# Nanobody design against a Fic/DOC family protein

The target is a Fic/DOC family protein from Eubacteriales.

Target sequence: MYPWAGKVRSVDIAKSNMFCKVQFIETQADEIFGKLKNDCYLEGLPKEKFAKKAAYYFSEINALHPFREGNGRTQREFIRQLAYQSGYILHFSAISEQEMVQASIDSFVCNYKKMEALFIKIIKER

Starting nanobody, numbered sequentially rather than by an antibody scheme: QVQLQESGGGLVQAGGSLRLSCAGSGRTDSIVAMAWFRQAPGKEREFVSSINLLDGSTVYRDSVKGRFTIARDNAANAVYLQMNSLKPEDTAVYYCAALDYKEYRSYWGQGTQVTVSS

Backbone model:
């Protein structure tokens, strides 16, 4: 199995698990996942650059396209798989609830600084 | 599950005012922020305004500062967007969104059309 083939399947599964209730959300989903594809699923990026881009995509997916089920586990699993395929581990358990709430509120309005800092803190080489 | 219902859109002349409302229903106890976004045909979604429900702070897109005001209704999980001095460039479908931290997801309404004529 080619490494990027698994990443494509993960994106397709994530999109299929999203149920947009308005056409606006469907259009934004296509745009965000299209951007991710154009970014080559973040392959080949140095650790810090990977962390910053992963924070952006994590935030955009959470803000625009809620999954039908779960407690955000699907979004974390998607990004974790993306990191794993690129040689990184994201230790989400090192982020306190309070830190994640504040970063998520900022990212909700397109201020990604706090989320980037958290991802830089928790990313490790595999 | 949270449902959001926008209202208050319509047709207005440039310089006029509209007030958009967004009412949330369902399990809203973990909503930590609410925001307005807008999208004109053929354009990308853009952020308009938000309110942090934990500390009351507000954020505005630069092009609407001084003209738009976001406020919450403390008695309900509702927010309002007062839009004054409207310009044709404000024409778009306006969407309400709510950030649910415990479910780690956002909820979106169906949108309300705002049309500003010259």
């Amino acid at each position: 199995m080619y490494p990027w083939a698994g990443k494509v399947r993960s994106v397709d599964i994530a999109k299929s698990n999203m149920f947009c209730k308005v056409q606006f959300i469907e259009t934004q989903a296509d745009e965000i996942f299209g951007k991710l594809k154009n970014d080559c699923y973040l392959e080949g990026l140095p650790k810090e650059k990977f962390a910053k881009k992963a924070a952006y995509y994590f935030s955009e997916i959470n803000a625009l396209h809620p999954f039908r089920e779960g407690n955000g586990r699907t979004q974390r699993e998607f990004i974790r798989q993306l990191a794993y395929q690129s040689g990184y581990i994201l230790h989400f358990s090192a982020i306190s609830e309070q830190e994640m709430v504040q970063a998520s509120i900022d990212s909700f309005v397109c201020n990604y600084k706090k989320m980037e800092a958290l991802f830089i803190k928790i990313i490790k080489e595999r | 599950q949270v449902q959001l219902q926008e209202s208050g859109g319509g047709l207005v002349q440039a310089g006029g005012s509209l007030r958009l409302s967004c009412a949330g229903s369902g399990r809203t106890d973990s909503i930590v922020a609410m925001a307005w976004f807008r999208q004109a045909p053929g354009k990308e979604r853009e952020f308009v305004s938000s309110i942090n429900l934990l500390d009351g702070s507000t954020v505005y897109r630069d092009s609407v500062k001084g003209r738009f005001t976001i406020a919450r209704d403390n008695a309900a999980n509702a927010v309002y967007l007062q839009m004054n001095s409207l310009k044709p460039e404000d024409t778009a479908v306006y969407y309400c969104a709510a950030l649910d931290y415990k479910e780690y997801r956002s909820y979106w309404g169906q949108g309300t059309q705002v049309t500003v004529s010259s």

The structures and effects described here are computed predictions, plausible but untested by experiment.

## Trial 1: A97V, L99V, R105A

A97V, L99V and R105A in the binder's CDR3 are predicted to impair binding severely. In the baseline, A97 touches target F108, L99 lies against target S104, I105 and F108, and R105 contacts target P66 and hydrogen-bonds to the F67 backbone. The variant has no reliable placement. Branched valines may fit poorly here, but the substitutions cannot be judged separately.

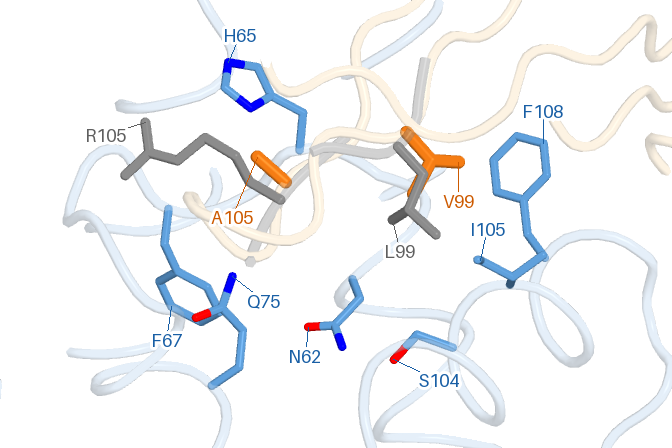
R105A and L99V near target H65, F67, I105 and F108, with old side chains gray, new ones orange and target residues blue. Dashes in these pictures mark polar contacts in a single prediction; the text counts only contacts that most of the models share.

## Trial 2: L53F, K102R, Y104F

L53F in CDR2, with K102R and Y104F in CDR3, leaves predicted binding about the same. Binder positions 53 and 102 make no lasting contact before or after. Residue 104 gives up target G72 and a backbone hydrogen bond to target Q75, and rests on target M100 instead. The baseline stays.

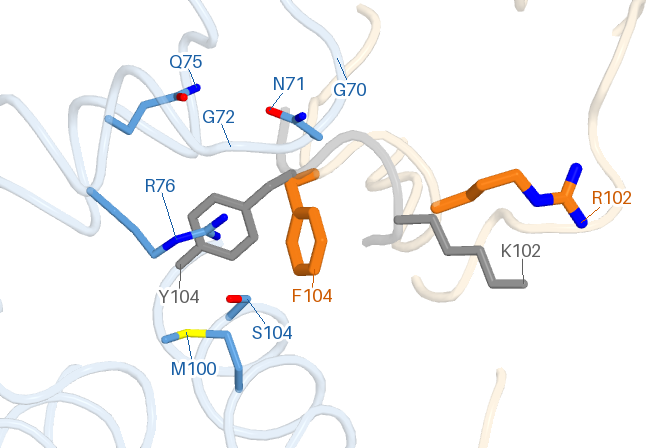
Y104F and K102R with target G72, Q75 and M100.

## Trial 3: L54I, Y104L, S106H

With L54I, Y104L and S106H, little change in binding is expected. Binder residue 54 leaves target I105, while L104 meets target M100 and V101. H106 trades serine's hydrogen bonds to the target N62 and A63 backbone for contact with target F108. Gains and losses may cancel, and nothing is kept.

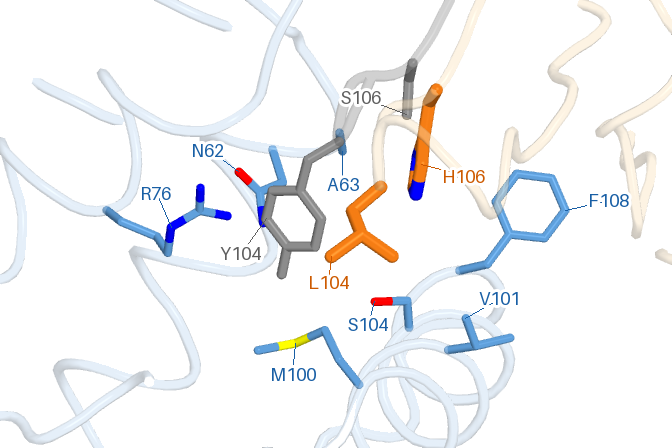
Y104L and S106H with target A63, M100, V101 and F108.

## Trial 4: A35D, N52K, S106N

A35D, N52K and S106N are predicted to impair binding sharply. No dependable complex emerges, and the set is dropped. Binder A35 in CDR1 and N52 in CDR2 had touched target F108 and I105, so charges beside these nonpolar groups are a plausible cause. Altering S106's hydrogen bonds could also contribute.

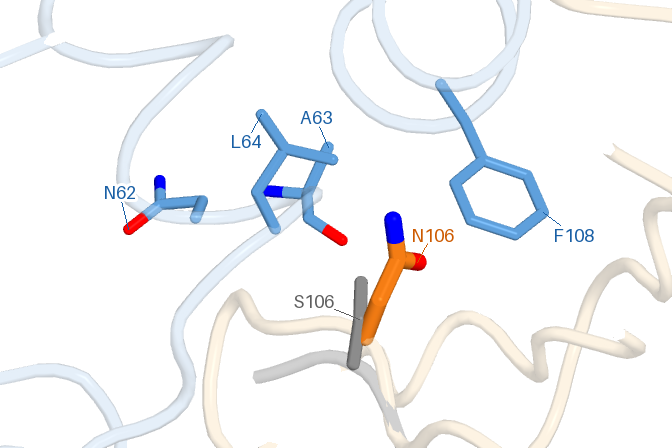
S106N, overlaid on the baseline pose, with target N62, A63 and F108.

## Trial 5: R105Y

R105Y alone has no clear effect on predicted binding. The tyrosine leaves target P66 and F67 for H65, N71, G72 and Q75, while binder Y104 and W108 each lose a hydrogen bond. Arginine appears dispensable here, but the baseline is retained.

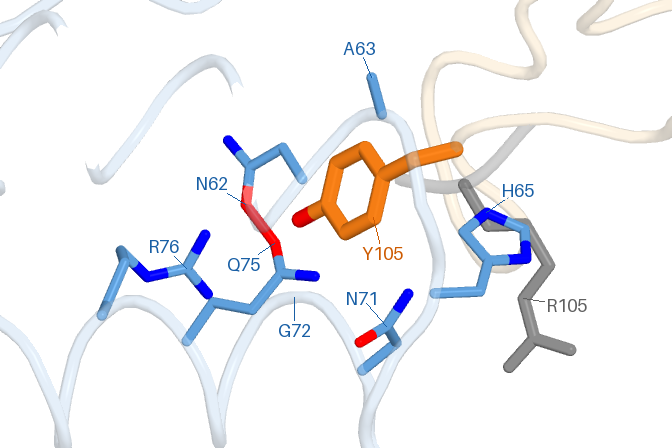
R105Y with target H65, N71, G72 and Q75, the old binder overlaid on the new pose.

## Trial 6: V32S, L99P, S106D

A large loss of binding is predicted for V32S, L99P and S106D. Binder V32 and L99 both covered target I105, and S106 bonded to the target backbone. The variant cannot be placed with confidence and is discarded. Proline may distort CDR3, and aspartate would be a poor partner for backbone carbonyls.

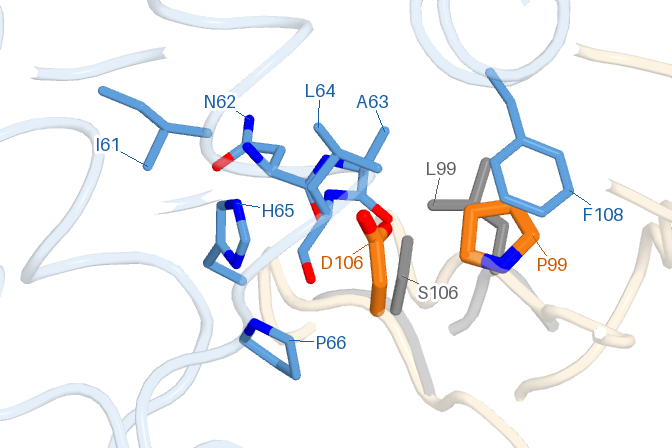
S106D and L99P, overlaid on the baseline pose, with target N62, A63 and F108.

## Trial 7: L54A, L99V, K102L

L54A, L99V and K102L are expected to impair binding greatly, leaving no credible pose. Binder K102 had no steady partner, but both leucines touched target I105, so shortening them probably uncovers this hydrophobic patch. L99V is shared with trial 1, which makes it a suspect, though it is not isolated.

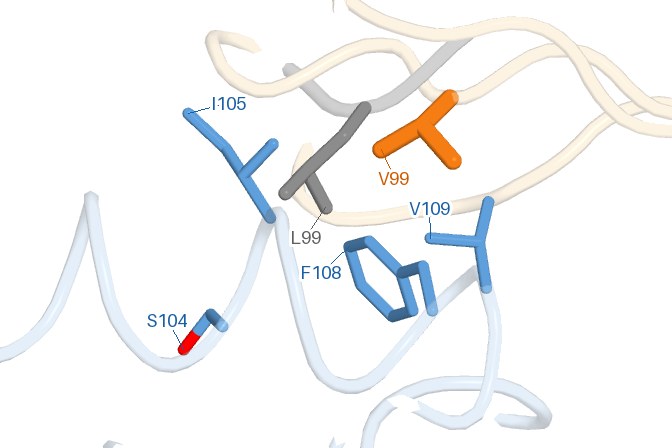
L99V with target S104, I105 and F108.

## Trial 8: S106G

S106G is predicted to improve binding and becomes the baseline. Serine's hydrogen bonds to target N62 and A63 give way to a backbone-to-backbone bond with N62, so glycine may help the loop settle against the target. Binder R45 gains a hydrogen bond to target Q28 and R105 shifts from target P66 to H65, while binder A33 and L54 lose some packing.

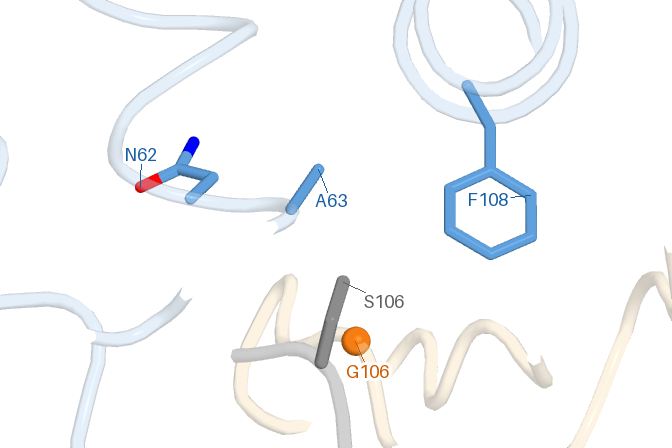
S106G with target N62, A63 and F108.

## Trial 9: Y101L, Y104A, G106L

Predicted binding falls steeply with Y101L, Y104A and G106L, and the baseline stands. Binder Y101 had rested on target E97 and V101, Y104 on target M100, and G106 had bonded to target N62. Removing both rings may cost too much packing, but without a trustworthy pose the cause is uncertain.

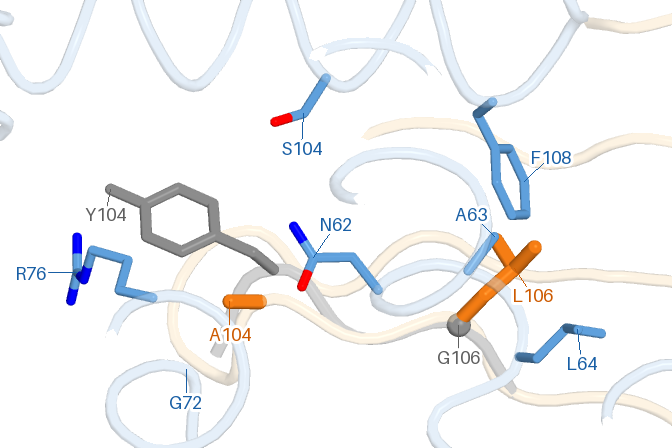
Y104A and G106L, overlaid on the baseline pose, with target N62, A63, S104 and F108.

## Trial 10: A97Y, L99M, E103Q

A97Y, L99M and E103Q are predicted to impair binding and are not kept. The binder adopts a different pose. Its residue 97 moves from target F108 to V109, residue 99 keeps only target F108, and residue 103 leaves target N71. Tyrosine may be too bulky for alanine's place.

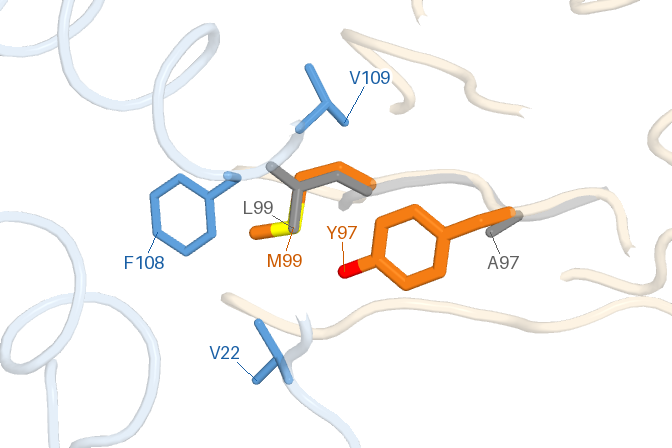
L99M and A97Y with target V22, F108 and V109, the old binder overlaid on the new pose.

## Trial 11: T58I, Y104N, G106Y

Modelled binding holds roughly level with T58I, Y104N and G106Y, so the baseline remains. Binder position 58 stays off the interface, and N104 only grazes target M100 and its surroundings. Y106 loses the bond to target N62 but lies against target A63 and F108, hydrogen-bonding to the F108 backbone. A large ring evidently fits here.

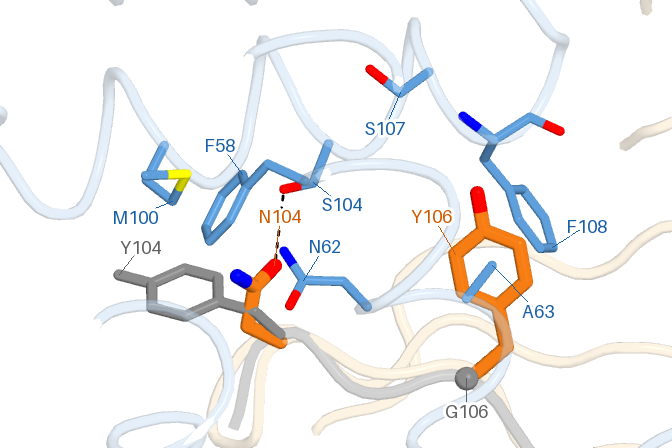
Y104N and G106Y with target N62, A63, M100 and F108.

## Trial 12: L54Y, A97S, R105S

L54Y, A97S and R105S are expected to impair binding and are set aside. Binder residue 54 loses its faint contacts, S97 still touches target F108, and S105 keeps a hydrogen bond to target H65. Binder S50 leaves target V109, but other contacts form, so the contacts do not clearly explain the decline.

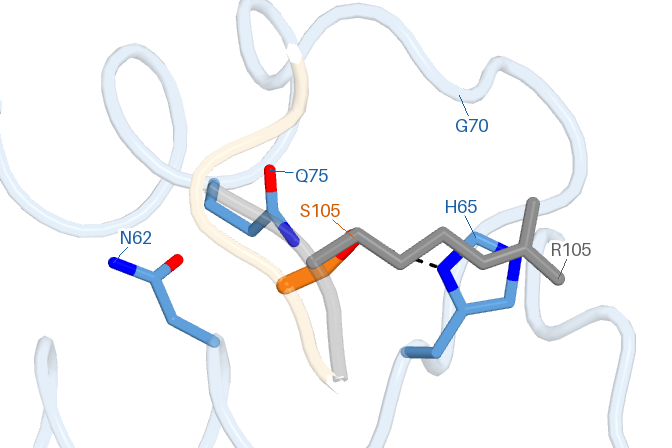
R105S with target N62, H65 and Q75.

## Trial 13: S50I

On its own, S50I in CDR2 is predicted to impair binding. Isoleucine keeps serine's contact with target V109 and adds F108, while binder R45 loses its hydrogen bond to target Q28. In this pose the extra bulk may disturb the fit, so serine stays.

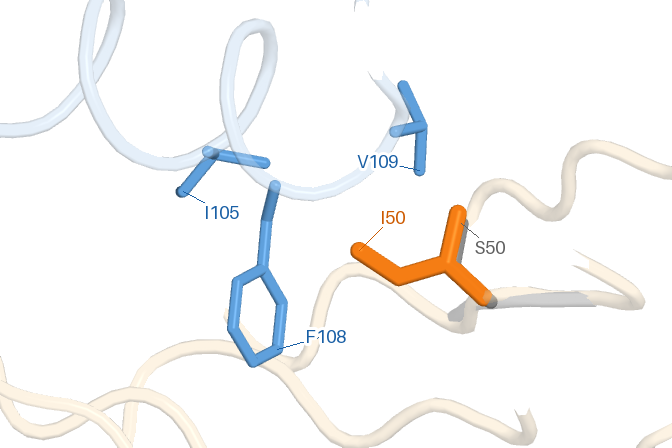
S50I with target I105, F108 and V109.

## Trial 14: S50I, Y101S, G106W

Together, S50I, Y101S and G106W are predicted to improve binding, and all three enter the baseline. W106 keeps the backbone bond to target N62 and spreads its ring over target A63, I105 and F108. The pose shifts: binder I50 meets target I105, S101 only brushes target E97, and N52 hydrogen-bonds to target Q102. Given trial 13, the effect of S50I appears to depend on its companions, though no substitution earns sole credit.

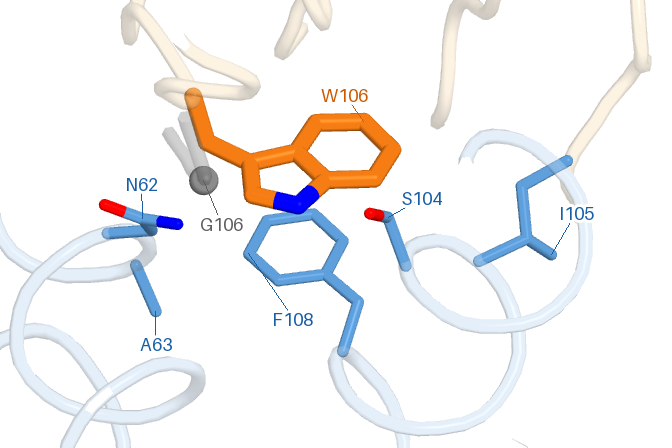
G106W with target N62, A63, I105 and F108.

## Trial 15: D29S, K102R, Y104F

D29S, K102R and Y104F make little difference to predicted binding and are not adopted. Binder position 29 in CDR1 remains out of contact. As the pose shifts, residue 102 loses its backbone bond to target R76. F104 keeps its backbone bond to target N62 and extends from M100 to E97 and V101, suggesting that the tyrosine hydroxyl is optional.

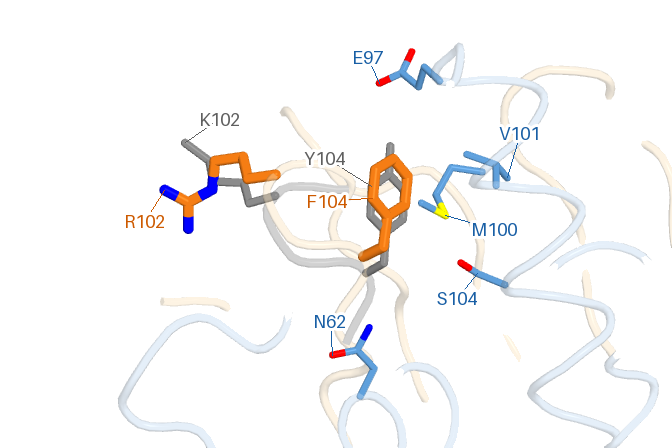
Y104F and K102R with target N62, E97, M100 and V101.

## Trial 16: I50Y, N52M, W106L

I50Y, N52M and W106L are predicted to impair binding heavily, with no convincing placement, and are dropped. All three original residues touched target I105. Methionine cannot reproduce N52's hydrogen bond to target Q102, leucine offers less surface than tryptophan, and tyrosine may crowd position 50. Any of these could matter.

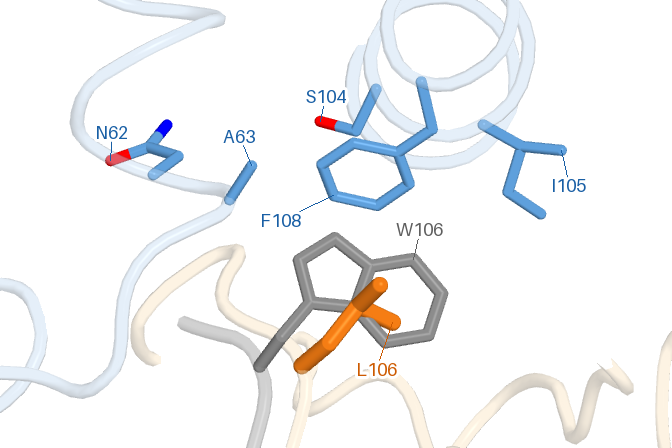
W106L with target A63, I105 and F108.

## Trial 17: V32D, N52S, L99I

For V32D, N52S and L99I, the prediction is much weaker binding and an unresolved pose, so the baseline stays. Binder V32 and L99 both lay against target V101, an unfavorable neighbor for aspartate. Serine may also be too short to maintain N52's bond to target Q102.

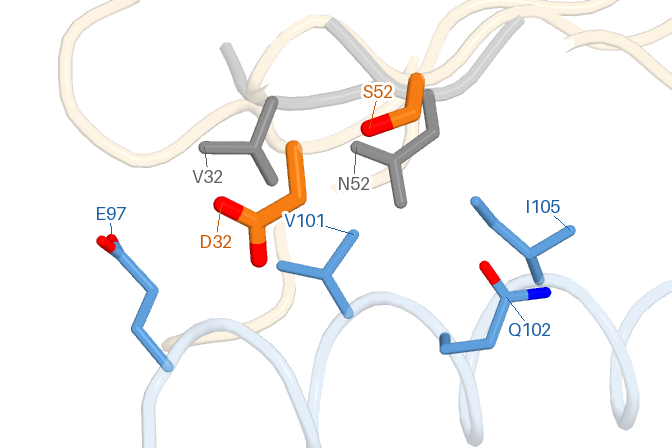
V32D and N52S, overlaid on the baseline pose, with target V101, Q102 and I105.

## Trial 18: V59Y, K102R, E103D

V59Y, K102R and E103D are predicted to improve binding and are carried forward. In a shifted pose, binder position 59 in CDR2 joins the interface, its tyrosine hydrogen-bonding to target Q102 and resting on I105. R102 preserves the backbone bond to target R76, while D103 gives up glutamate's salt bridge to it. Y59 is the likeliest contributor, but is not tested alone.

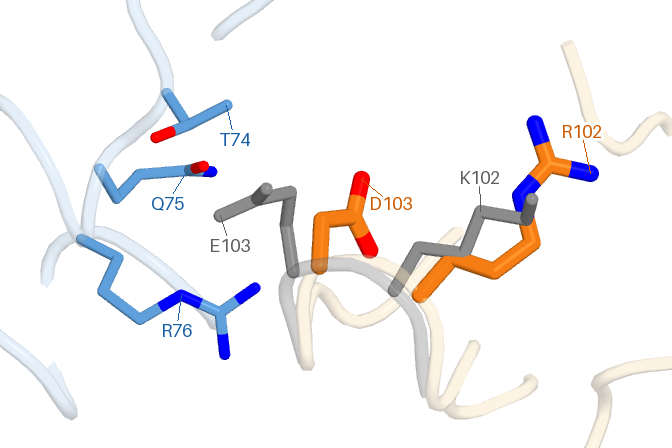
E103D and K102R with target T74, Q75 and R76.

## The resulting design

The trial 18 design is the best overall, with a confidently modelled interface and far better predicted binding than the start. It carries S50I, V59Y, Y101S, K102R, E103D and S106W.

Final sequence: QVQLQESGGGLVQAGGSLRLSCAGSGRTDSIVAMAWFRQAPGKEREFVSIINLLDGSTYYRDSVKGRFTIARDNAANAVYLQMNSLKPEDTAVYYCAALDSRDYRWYWGQGTQVTVSS

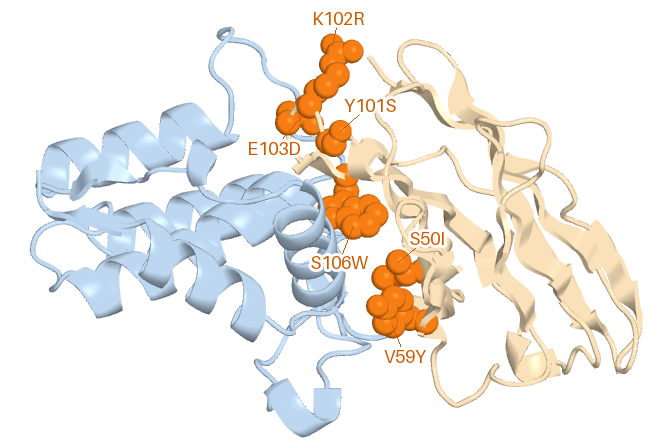
The final complex, with the target pale blue, the binder pale orange and side chains that differ from the start as orange spheres.

## What the predictions favor

The predictions favor nonpolar cover for the target helix bearing V101, I105, F108 and V109. Binder V32 and L99 meet target V101, while A33, I50 and Y59 meet target I105. Small binder residues A35 and A97 sit against target F108, and framework F47 covers target V109. Binder R45 and W108 extend the interface to target F24.

Binder position 106 does best as tryptophan, in combination with I50 and S101, bridging target A63, I105 and F108 while its backbone bonds to target N62. Polar groups suit the edges: binder N52 and Y59 pair with target Q102, D55 with target Q98, and S101 with target E97. Binder positions 104 and 105 tolerate some variety.

Every variant replacing binder L99 or N52 is predicted to bind worse, as are those with aspartate at 32 or 35, tyrosine or valine at 97, or leucine, asparagine or aspartate at 106. These are best avoided, although each is seen only alongside other substitutions. S50I is disfavored without its accompanying changes.